# Editing a minibinder against the Leptospira divalent ion tolerance protein

The target was the divalent ion tolerance protein from Leptospira.

Target sequence: MEFEIEYVTVYTTFPSKAEAKETAKILVTEKLAACANLIDQMESIYVWNEQLEETTEVVCLLKTTMEKSEPLIQRIRDLHSYDIPCIVGWPILKGNPSYLDWIRKSL

Starting binder sequence: GELERYLRELLIALREEGKEDMIEAMREALERGDADAFYRAALLAGTSEELRSLVKAIMRVLNKNDSEATYREVKAEFFRVAEELQ

Here is the predicted structure of the unmutated complex.
């Protein structure tokens, strides 16, 4: 059984609230995402240059359509301060119909 | 320093690309102490690979430091460099 994916959440993380907030405003204003959710104080644990790193980052969840997900991802890459930013898409399989409709109408 | 060098290269590149409006937006944001407006103007200035690289370097500096003291330094260096490039 196959589902058509019409809506996508794009997940990305930023090193600061200021960068996250201003980037999100650009993405919404340019109509690449209908909205952005910011969650501060996320802890990241990873290995970098053979060292275990622990940092604090800001989560950004962007709601958009499948059609706009690729240009959205590219725009985030262009704006993001990291050389290799975390930017991934998650399909929205089901949701509140009026909210999903709002996403499309906002774009 | 490092911040001065990045700002100098950014302002030179913006002038070479005819983007004095972006330089003015940054100046106005710094003059009124609007850190958010400065962040946004800088992010929007990255319209080419060269400009994006310079903006990302400046953003990394801004992301690491005490925001109030850092913005005072950014403002001082911005105006000094802009005047030197007259």
């Amino acid at each position: 059984m196959e589902f058509e994916i019409e809506y996508v959440t794009v997940y990305t993380t930023f090193p600061s609230k200021a960068e996250a907030k201003e980037t999100a405003k650009i993405l919404v204003t340019e109509k690449l995402a209908a909205c952005a959710n910011l969650i501060d104080q996320m802890e990241s644990i990873y290995v970098w240059n053979e060292q275990l790193e622990e940092t604090t980052e800001v989560v950004c969840l962007l709601k958009t359509t499948m059609e706009k997900s690729e240009p959205l991802i590219q725009r985030i890459r262009d704006l993001h301060s990291y050389d290799i930013p975390c930017i991934v898409g998650w399909p929205i399989l089901k949701g509140n119909p009026s909210y999903l409709d709002w996403i499309r109408k906002s774009l | 320093g490092e911040l001065e060098r990045y700002l100098r290269e950014l302002l030179i590149a913006l002038r070479e690309e005819g983007k004095e409006d972006m330089i003015e937006a940054m100046r106005e944001a710094l003059e009124r102490g609007d850190a958010d407006a400065f962040y946004r103007a800088a992010l929007l200035a990255g319209t080419s690979e060269e400009l994006r690289s310079l903006v990302k370097a400046i953003m990394r500096v801004l992301n690491k430091n005490d925001s109030e003291a850092t913005y005072r330094e950014v403002k001082a260096e911005f105006f000094r460099v802009a005047e030197e490039l007259q």

All structures and outcomes here were predicted by computation, and none was measured in an experiment.

## Trial 1: Y39F, L44M, R52K, K56R

When Y39F, L44M, R52K and K56R were introduced into the starting binder, predicted binding declined. On the binder's helix 3, Y39 had rested against target A18 and E22, and L44 against target I26. On helix 4, R52 had leaned on target D78, while K56 hydrogen-bonded to the backbone of target R77 and H80 and touched target S81.

Each edit was conservative, yet together they left the binder without a reliable placement, so no new contacts could be read. The starting design remained the reference, meaning the best design so far, on which the next trial was built.

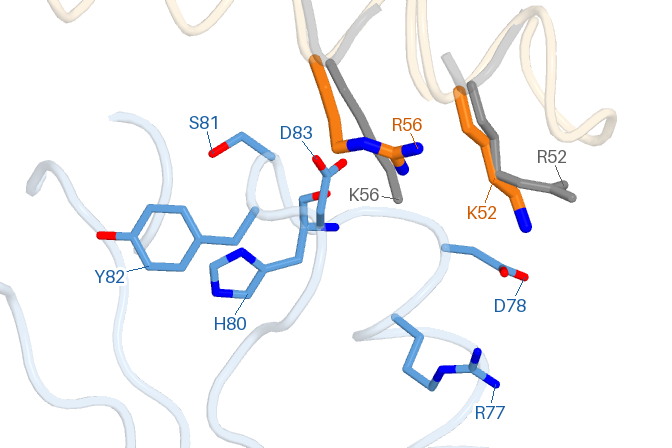
K56R and R52K, overlaid on the reference pose near target R77, D78, H80 and S81, with old side chains gray, new ones orange and target residues blue. The close-ups each come from a single predicted structure, whose polar contacts are dashed; the discussion ignores those that don't recur across predictions.

## Trial 2: L43M, K56E

L43M with K56E seemed to hurt modelled binding. Binder L43 had nestled against target E22, I26 and L79, and methionine is a more flexible substitute. Glutamate cannot donate hydrogen bonds to backbone carbonyls as binder K56 could. Either change might have mattered, but the variant's position on the target was uncertain. Neither edit was kept.

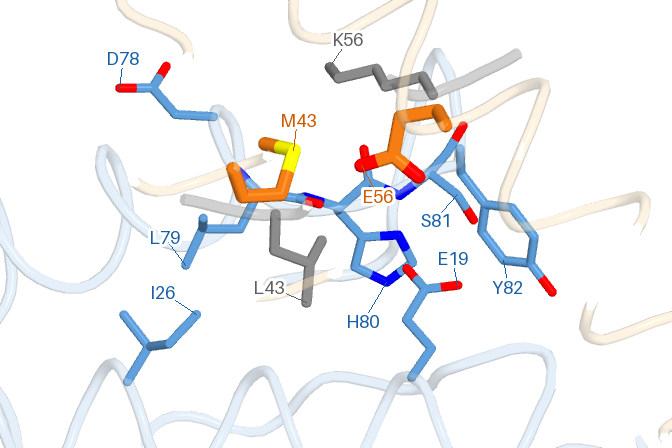
K56E and L43M, overlaid on the reference pose near target I26, L79, H80 and S81.

## Trial 3: L54H, M59I

With L54H and M59I in place, predicted binding rose. Both sat on helix 4, where binder position 54 had no lasting target contact before or after. M59 had only grazed target S81, whereas I59 settled against target E19 and S81. The stiffer, branched isoleucine may have fitted this spot better, although it was not tested alone. The variant became the reference.

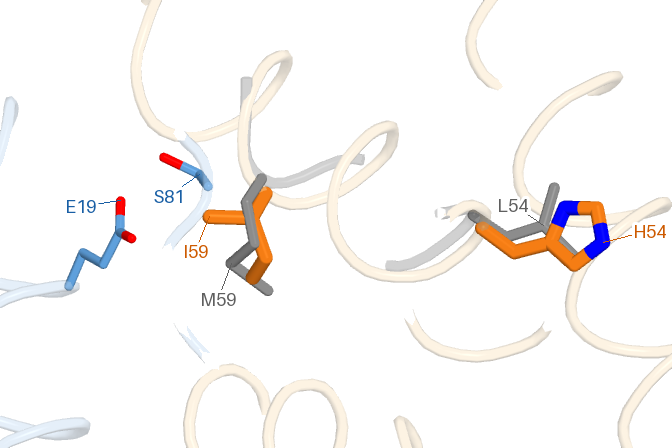
M59I and L54H, with target E19 and S81.

## Trial 4: V61E, N65D

The binder carrying V61E and N65D was predicted to outperform the reference. Neither position 61, on helix 4, nor position 65, in the following loop, engaged the target steadily in either form. Elsewhere, binder R40 recovered a salt bridge to target E22 seen in the starting design, and again approached the positive target K25. An indirect effect was possible, but contacts at the edited sites did not explain the gain. Both edits were carried forward.

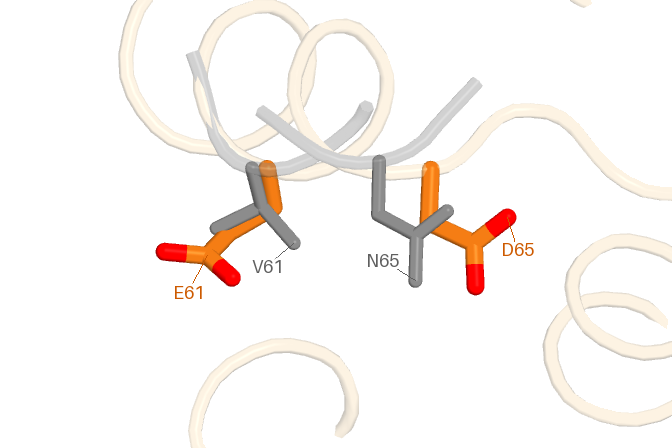
V61E and N65D, with no target residue near enough to draw.

## Trial 5: A35Y, A76R, F79L, A82L

For the A35Y, A76R, F79L and A82L variant, computed binding showed a gain over the reference. Binder position 35 lay on helix 3 and the others on helix 5, all without steady target contact before or after. Binder N63 came to rest against target S16, while binder K56 lost its hydrogen bond to the backbone of target R77. The edits may have adjusted the binder's own helical packing, but none could be credited individually. All four entered the reference.

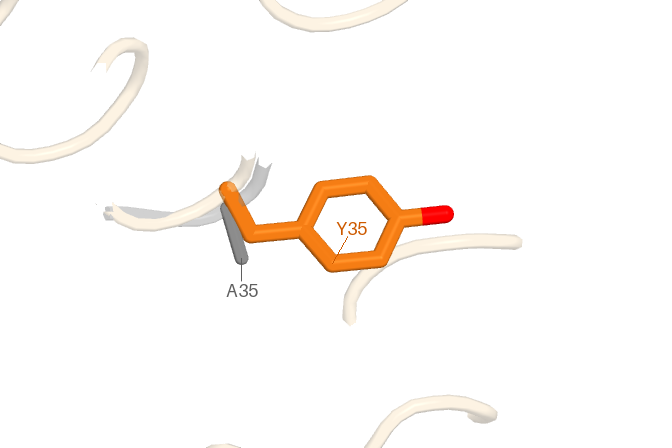
A35Y, with no target residue close enough to appear.

## Trial 6: R40E, R60Y

Per the model, R40E with R60Y probably lowered affinity sharply. Binder R40, on helix 3, had formed a salt bridge with target E22 and lain against target K25 and I26. Binder R60, on helix 4, had paired with target D83 and hydrogen-bonded to the backbone of target S81.

No dependable pose emerged. The edits removed the positive partners of those target acids and could have set glutamate against glutamate, a plausible reason for the loss. The reference stood.

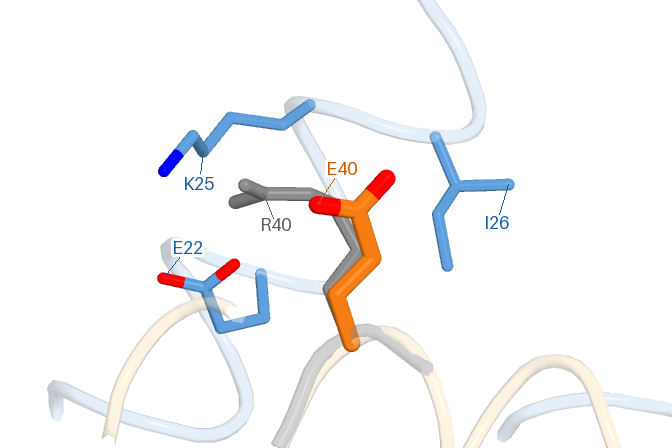
R40E, with target E22, K25 and I26.

## Trial 7: R52K, N63K

When R52K and N63K were introduced into the reference, predicted binding declined steeply. Binder R52 had touched target D78, and binder N63, late in helix 4, had hydrogen-bonded to target S16 and E19. Asparagine's short amide can both donate and accept hydrogen bonds, whereas the longer lysine only donates. That mismatch may have contributed, though the complex was too uncertain to confirm it. Both edits were dropped.

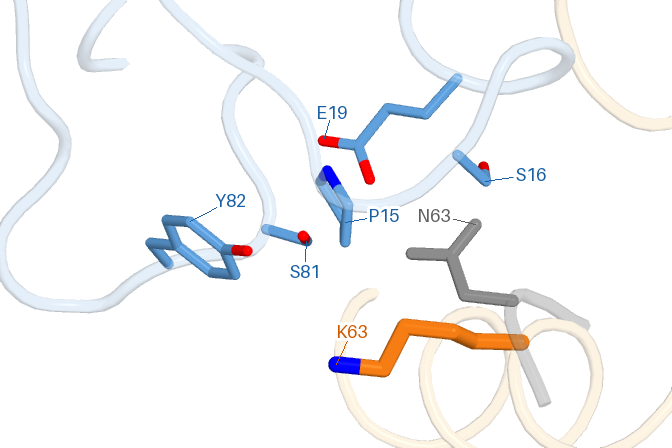
N63K, with target P15, S16, E19, S81 and Y82.

## Trial 8: D36Y, I59Y

D36Y together with I59Y seemed to hurt computed binding badly. Binder D36, on helix 3, had sat against target E22 despite their shared negative charge, and binder I59 against target E19. The tyrosine rings may have been too bulky, outweighing any relief from charge repulsion. The variant could not be placed with confidence and was set aside.

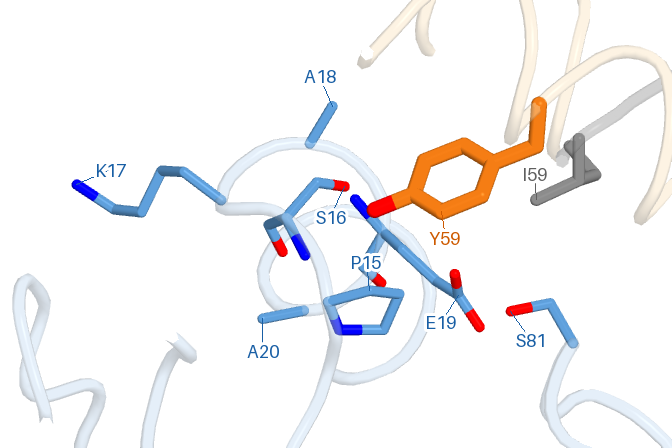
I59Y, overlaid on the reference pose near target P15, S16, E19 and S81.

## Trial 9: D36I, Y39A, R40Y, R52M

With D36I, Y39A, R40Y and R52M in place, predicted binding fell a long way. Binder D36, Y39 and R40 had all met target E22, with Y39 also touching target A18 and E19 and hydrogen-bonding to the latter's backbone. Binder R52 had met target D78.

Losing the ring and the arginines probably made this face a poorer match for an acidic surface, but there was no trustworthy arrangement to inspect. The reference was unchanged.

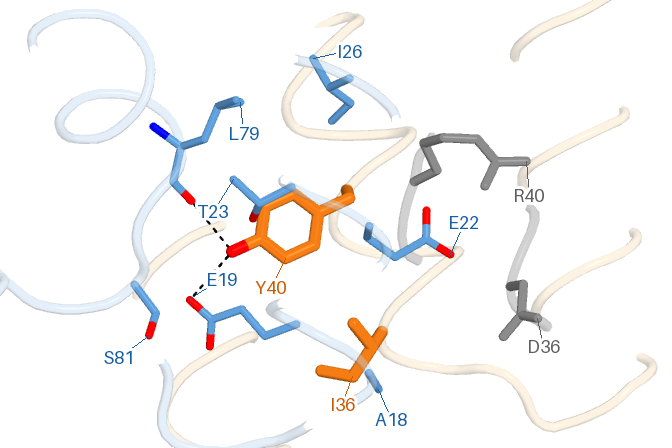
R40Y and D36I, with target residues including A18, E19, E22 and I26.

## Trial 10: Y39L, L43F

The binder bearing Y39L and L43F was predicted to underperform the reference by a wide margin. L39 kept tyrosine's contact with target A18 and E22 but lost target E19, including the backbone hydrogen bond. F43 reached target E19 and L79 in addition to E22 and I26, which leucine had touched. Binder K56 regained its bond to target R77, binder I59 met target S81 again, and binder N63 eased away from target S16.

Broader contact did not mean a better fit, perhaps because the phenyl ring crowded its site. Neither edit was retained.

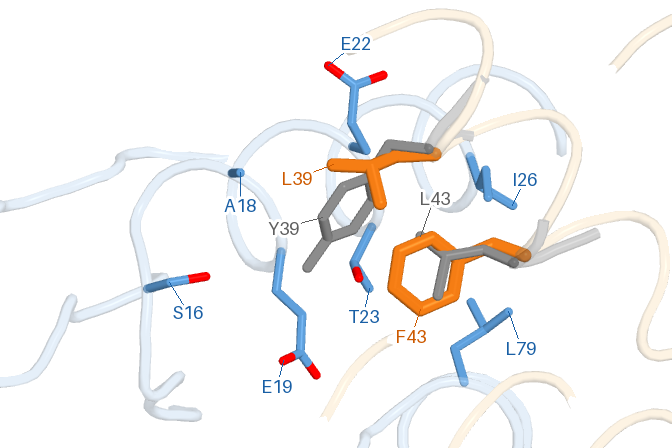
L43F and Y39L, with target residues including A18, E19, E22, I26 and L79.

## Trial 11: I59H, R60H

For the I59H and R60H variant, the computed result was a large loss of binding relative to the reference. Binder I59 had offered a nonpolar surface to target E19, and binder R60 had reached target S81 and D83. Histidine is more polar than isoleucine, and it is shorter than arginine and mostly uncharged, so it may have filled neither role. The binding geometry was unresolved, and the edits were discarded.

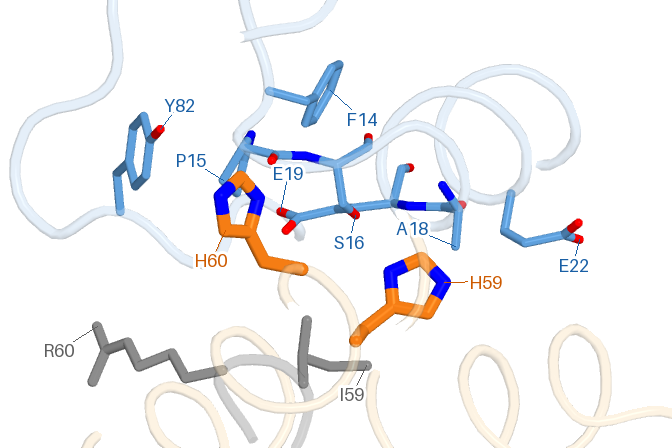
R60H and I59H, overlaid on the reference pose near target P15, S16, E19 and Y82.

## Trial 12: D36K, Y39E, L43Y, R52K

According to the model, combining D36K, Y39E, L43Y and R52K probably reduced affinity greatly. Binder D36, Y39 and L43 had surrounded target E22, while binder R52 lay on target D78. Lysine at 36 might have suited E22, but glutamate at 39 would have faced target E19 and E22, and tyrosine at 43 would have needed more room beside target I26. Without a credible pose these remained conjectures. The reference was kept.

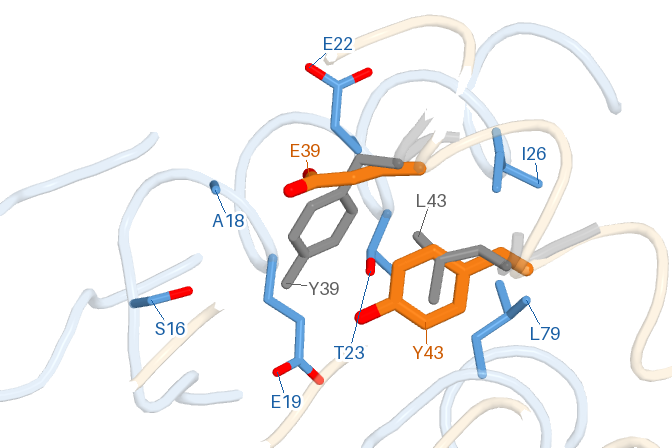
L43Y and Y39E, overlaid on the reference pose near target E19, E22, I26 and L79.

## Trial 13: L43E, R52K

When L43E and R52K were introduced, predicted binding declined severely. Binder L43 had pressed against target E22 and I26, so glutamate there would have met both a like charge and a hydrophobic side chain. That was a plausible penalty, although the binder found no clear position and the shorter lysine beside target D78 might also have contributed. The pair was not carried forward.

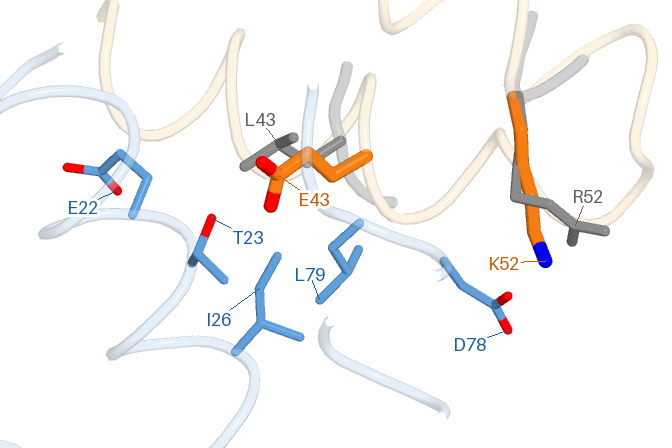
L43E and R52K, with target E22, T23, I26, D78 and L79.

## Trial 14: Y39I, Y71K

Y39I with Y71K seemed to help modelled binding. Binder I39 touched only target E22, giving up tyrosine's contacts with target A18 and E19 and its backbone hydrogen bond. Binder position 71, on helix 5, had no steady target contact in either form. Binder K56 recovered its bond to the backbone of target R77, while binder N63 stopped resting on target S16 but kept its hydrogen bond there.

The tyrosine at 39 was evidently dispensable, but the contacts did not explain the gain, and either edit could have supplied it. This variant became the reference.

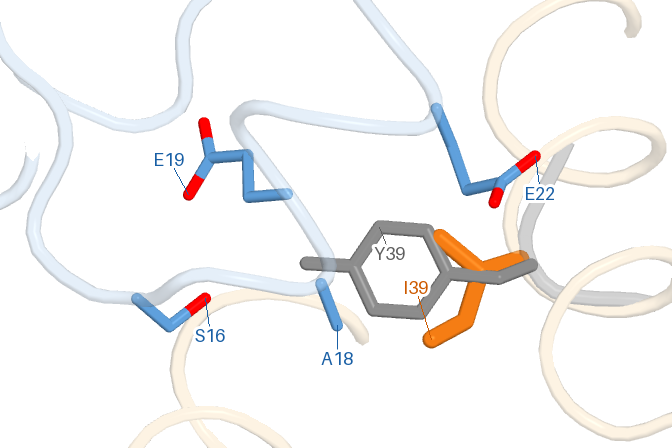
Y39I, with target S16, A18, E19 and E22.

## Trial 15: D66E, V81I

With D66E and V81I in place, predicted binding stayed about level. Binder D66, in a loop, had made no consistent target contact, and the longer E66 merely brushed target S16, K17 and A18. Binder position 81, on helix 5, remained out of the interface. Such glancing contact probably added little, and the reference was left as it was.

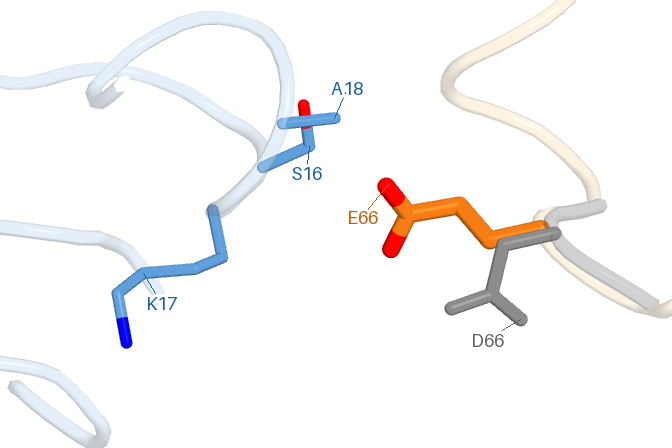
D66E, with target S16, K17 and A18.

## Trial 16: R52K, K56M

The binder with R52K and K56M was predicted to fall far short of the reference. Binder R52 had lain against target D78, and binder K56 had bonded to the backbone of target R77 and H80, where a target helix ends. Exposed carbonyls at such an end generally welcome a positive hydrogen-bond donor. Methionine has roughly lysine's shape without its amino group, which may explain part of the loss, though no reliable pose was obtained. Both edits were rejected.

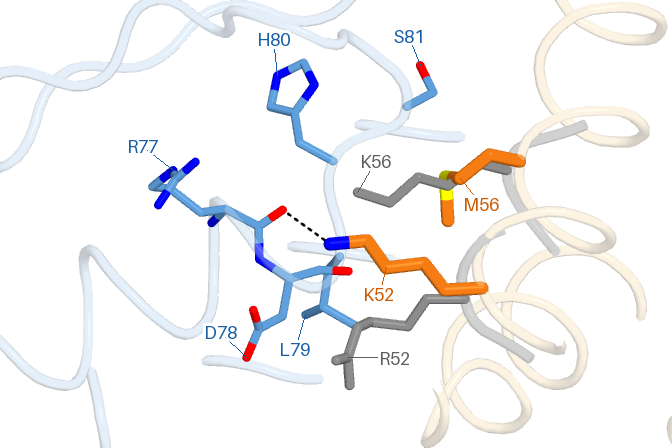
K56M and R52K, with target R77, D78, L79, H80 and S81.

## Trial 17: D36S, K56T

For the D36S and K56T variant, modelled binding showed a heavy loss against the reference. Binder S36 replaced aspartate's like-charge contact with a hydrogen bond to target E22, an apparently favorable exchange. Binder T56 still touched target S81 but lacked lysine's bonds to the backbone of target R77 and H80. The short threonine was therefore the likelier cause, although the edits were not separated. Neither was kept.

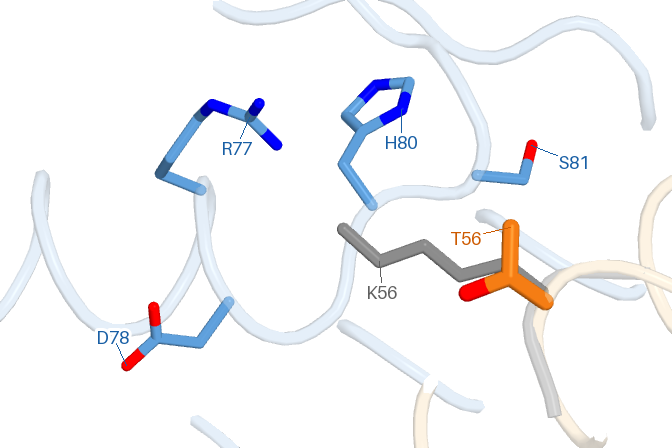
K56T, with target R77, D78, H80 and S81.

## Trial 18: M22H, A45S

Per the model, M22H with A45S probably left affinity about the same. Binder positions 22, on helix 2, and 45, on helix 3, had no sustained target contact before or after. Binder R52 gained a salt bridge with target D78, but with no clear benefit, perhaps because pairing charges also costs them contact with water. The reference stayed in place.

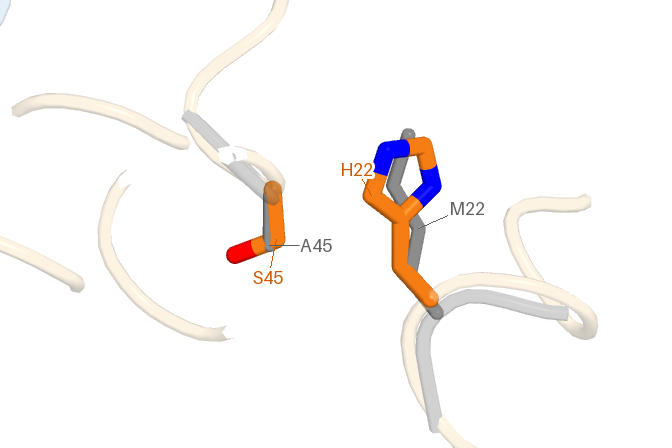
M22H and A45S, with no target residue within drawing distance.

## Trial 19: R40I, R60L

When R40I and R60L were introduced into the reference, predicted binding dropped sharply. Aliphatic side chains could reproduce neither binder R40's salt bridge to target E22 nor binder R60's polar links to target D83 and the S81 backbone. The variant had no convincing placement. As in trial 6, the result suggested that at least one of these arginines mattered, without showing which. The edits were dropped.

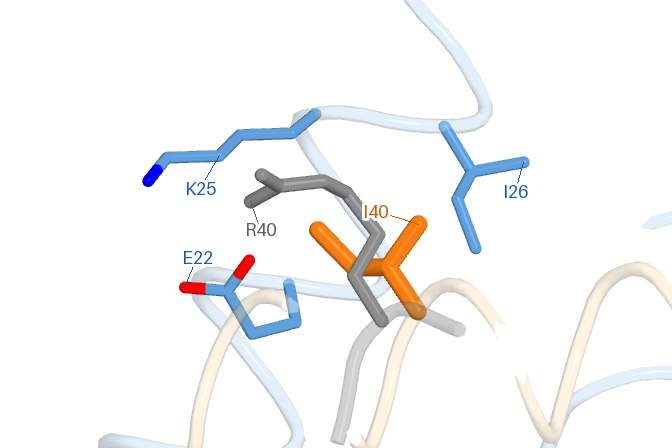
R40I, overlaid on the reference pose near target E22, K25 and I26.

## The final design and what the predictions favored

The best design was the reference set in trial 14, which was predicted to bind far better than the start. It carried A35Y, Y39I, L54H, M59I, V61E, N65D, Y71K, A76R, F79L and A82L.

Final binder sequence: GELERYLRELLIALREEGKEDMIEAMREALERGDYDAFIRAALLAGTSEELRSHVKAIIRELNKDDSEATKREVKREFLRVLEELQ

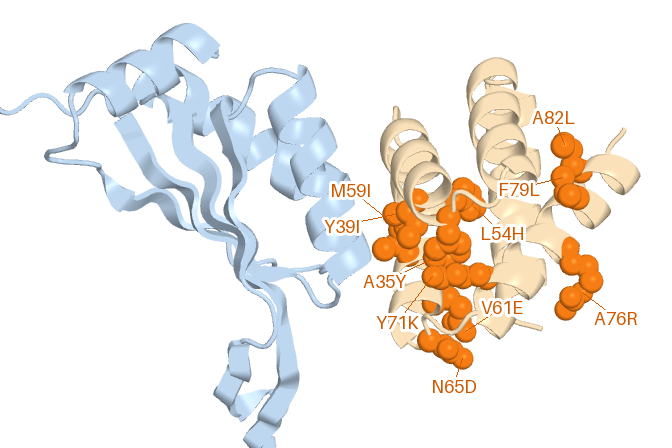
The final complex, with the target pale blue, the binder pale orange and side chains that differ from the start as orange spheres.

Binder helices 3 and 4 carried the interface. On helix 3, the predictions favored aliphatic side chains against target E22 and I26, supplied by binder I39, L43 and L44, with arginine at 40 to pair with target E22. Shape appeared to matter as well as hydrophobicity, since the variant with leucine at 39 and phenylalanine at 43 fared poorly. Binder D36 was tolerated beside target E22 despite its charge.

On helix 4, they favored arginine at 52 beside target D78, lysine at 56 for the backbone of target R77 and H80, and isoleucine at 59 against target E19 and S81. Arginine at 60 served target S81 and D83, and asparagine at 63 served target S16 and E19.

The predictions argued against removing those positive charges, placing acids at binder 39, 40 or 43, or putting rings at binder 43 or 59. Even conservative R52K appeared only in losing variants, though always with other edits, so these preferences were inferences from combinations. Every predicted gain preserved binder R40, L43, R52, K56, R60 and N63 and included a change outside the interface, which favored keeping these contacts while varying the scaffold around them.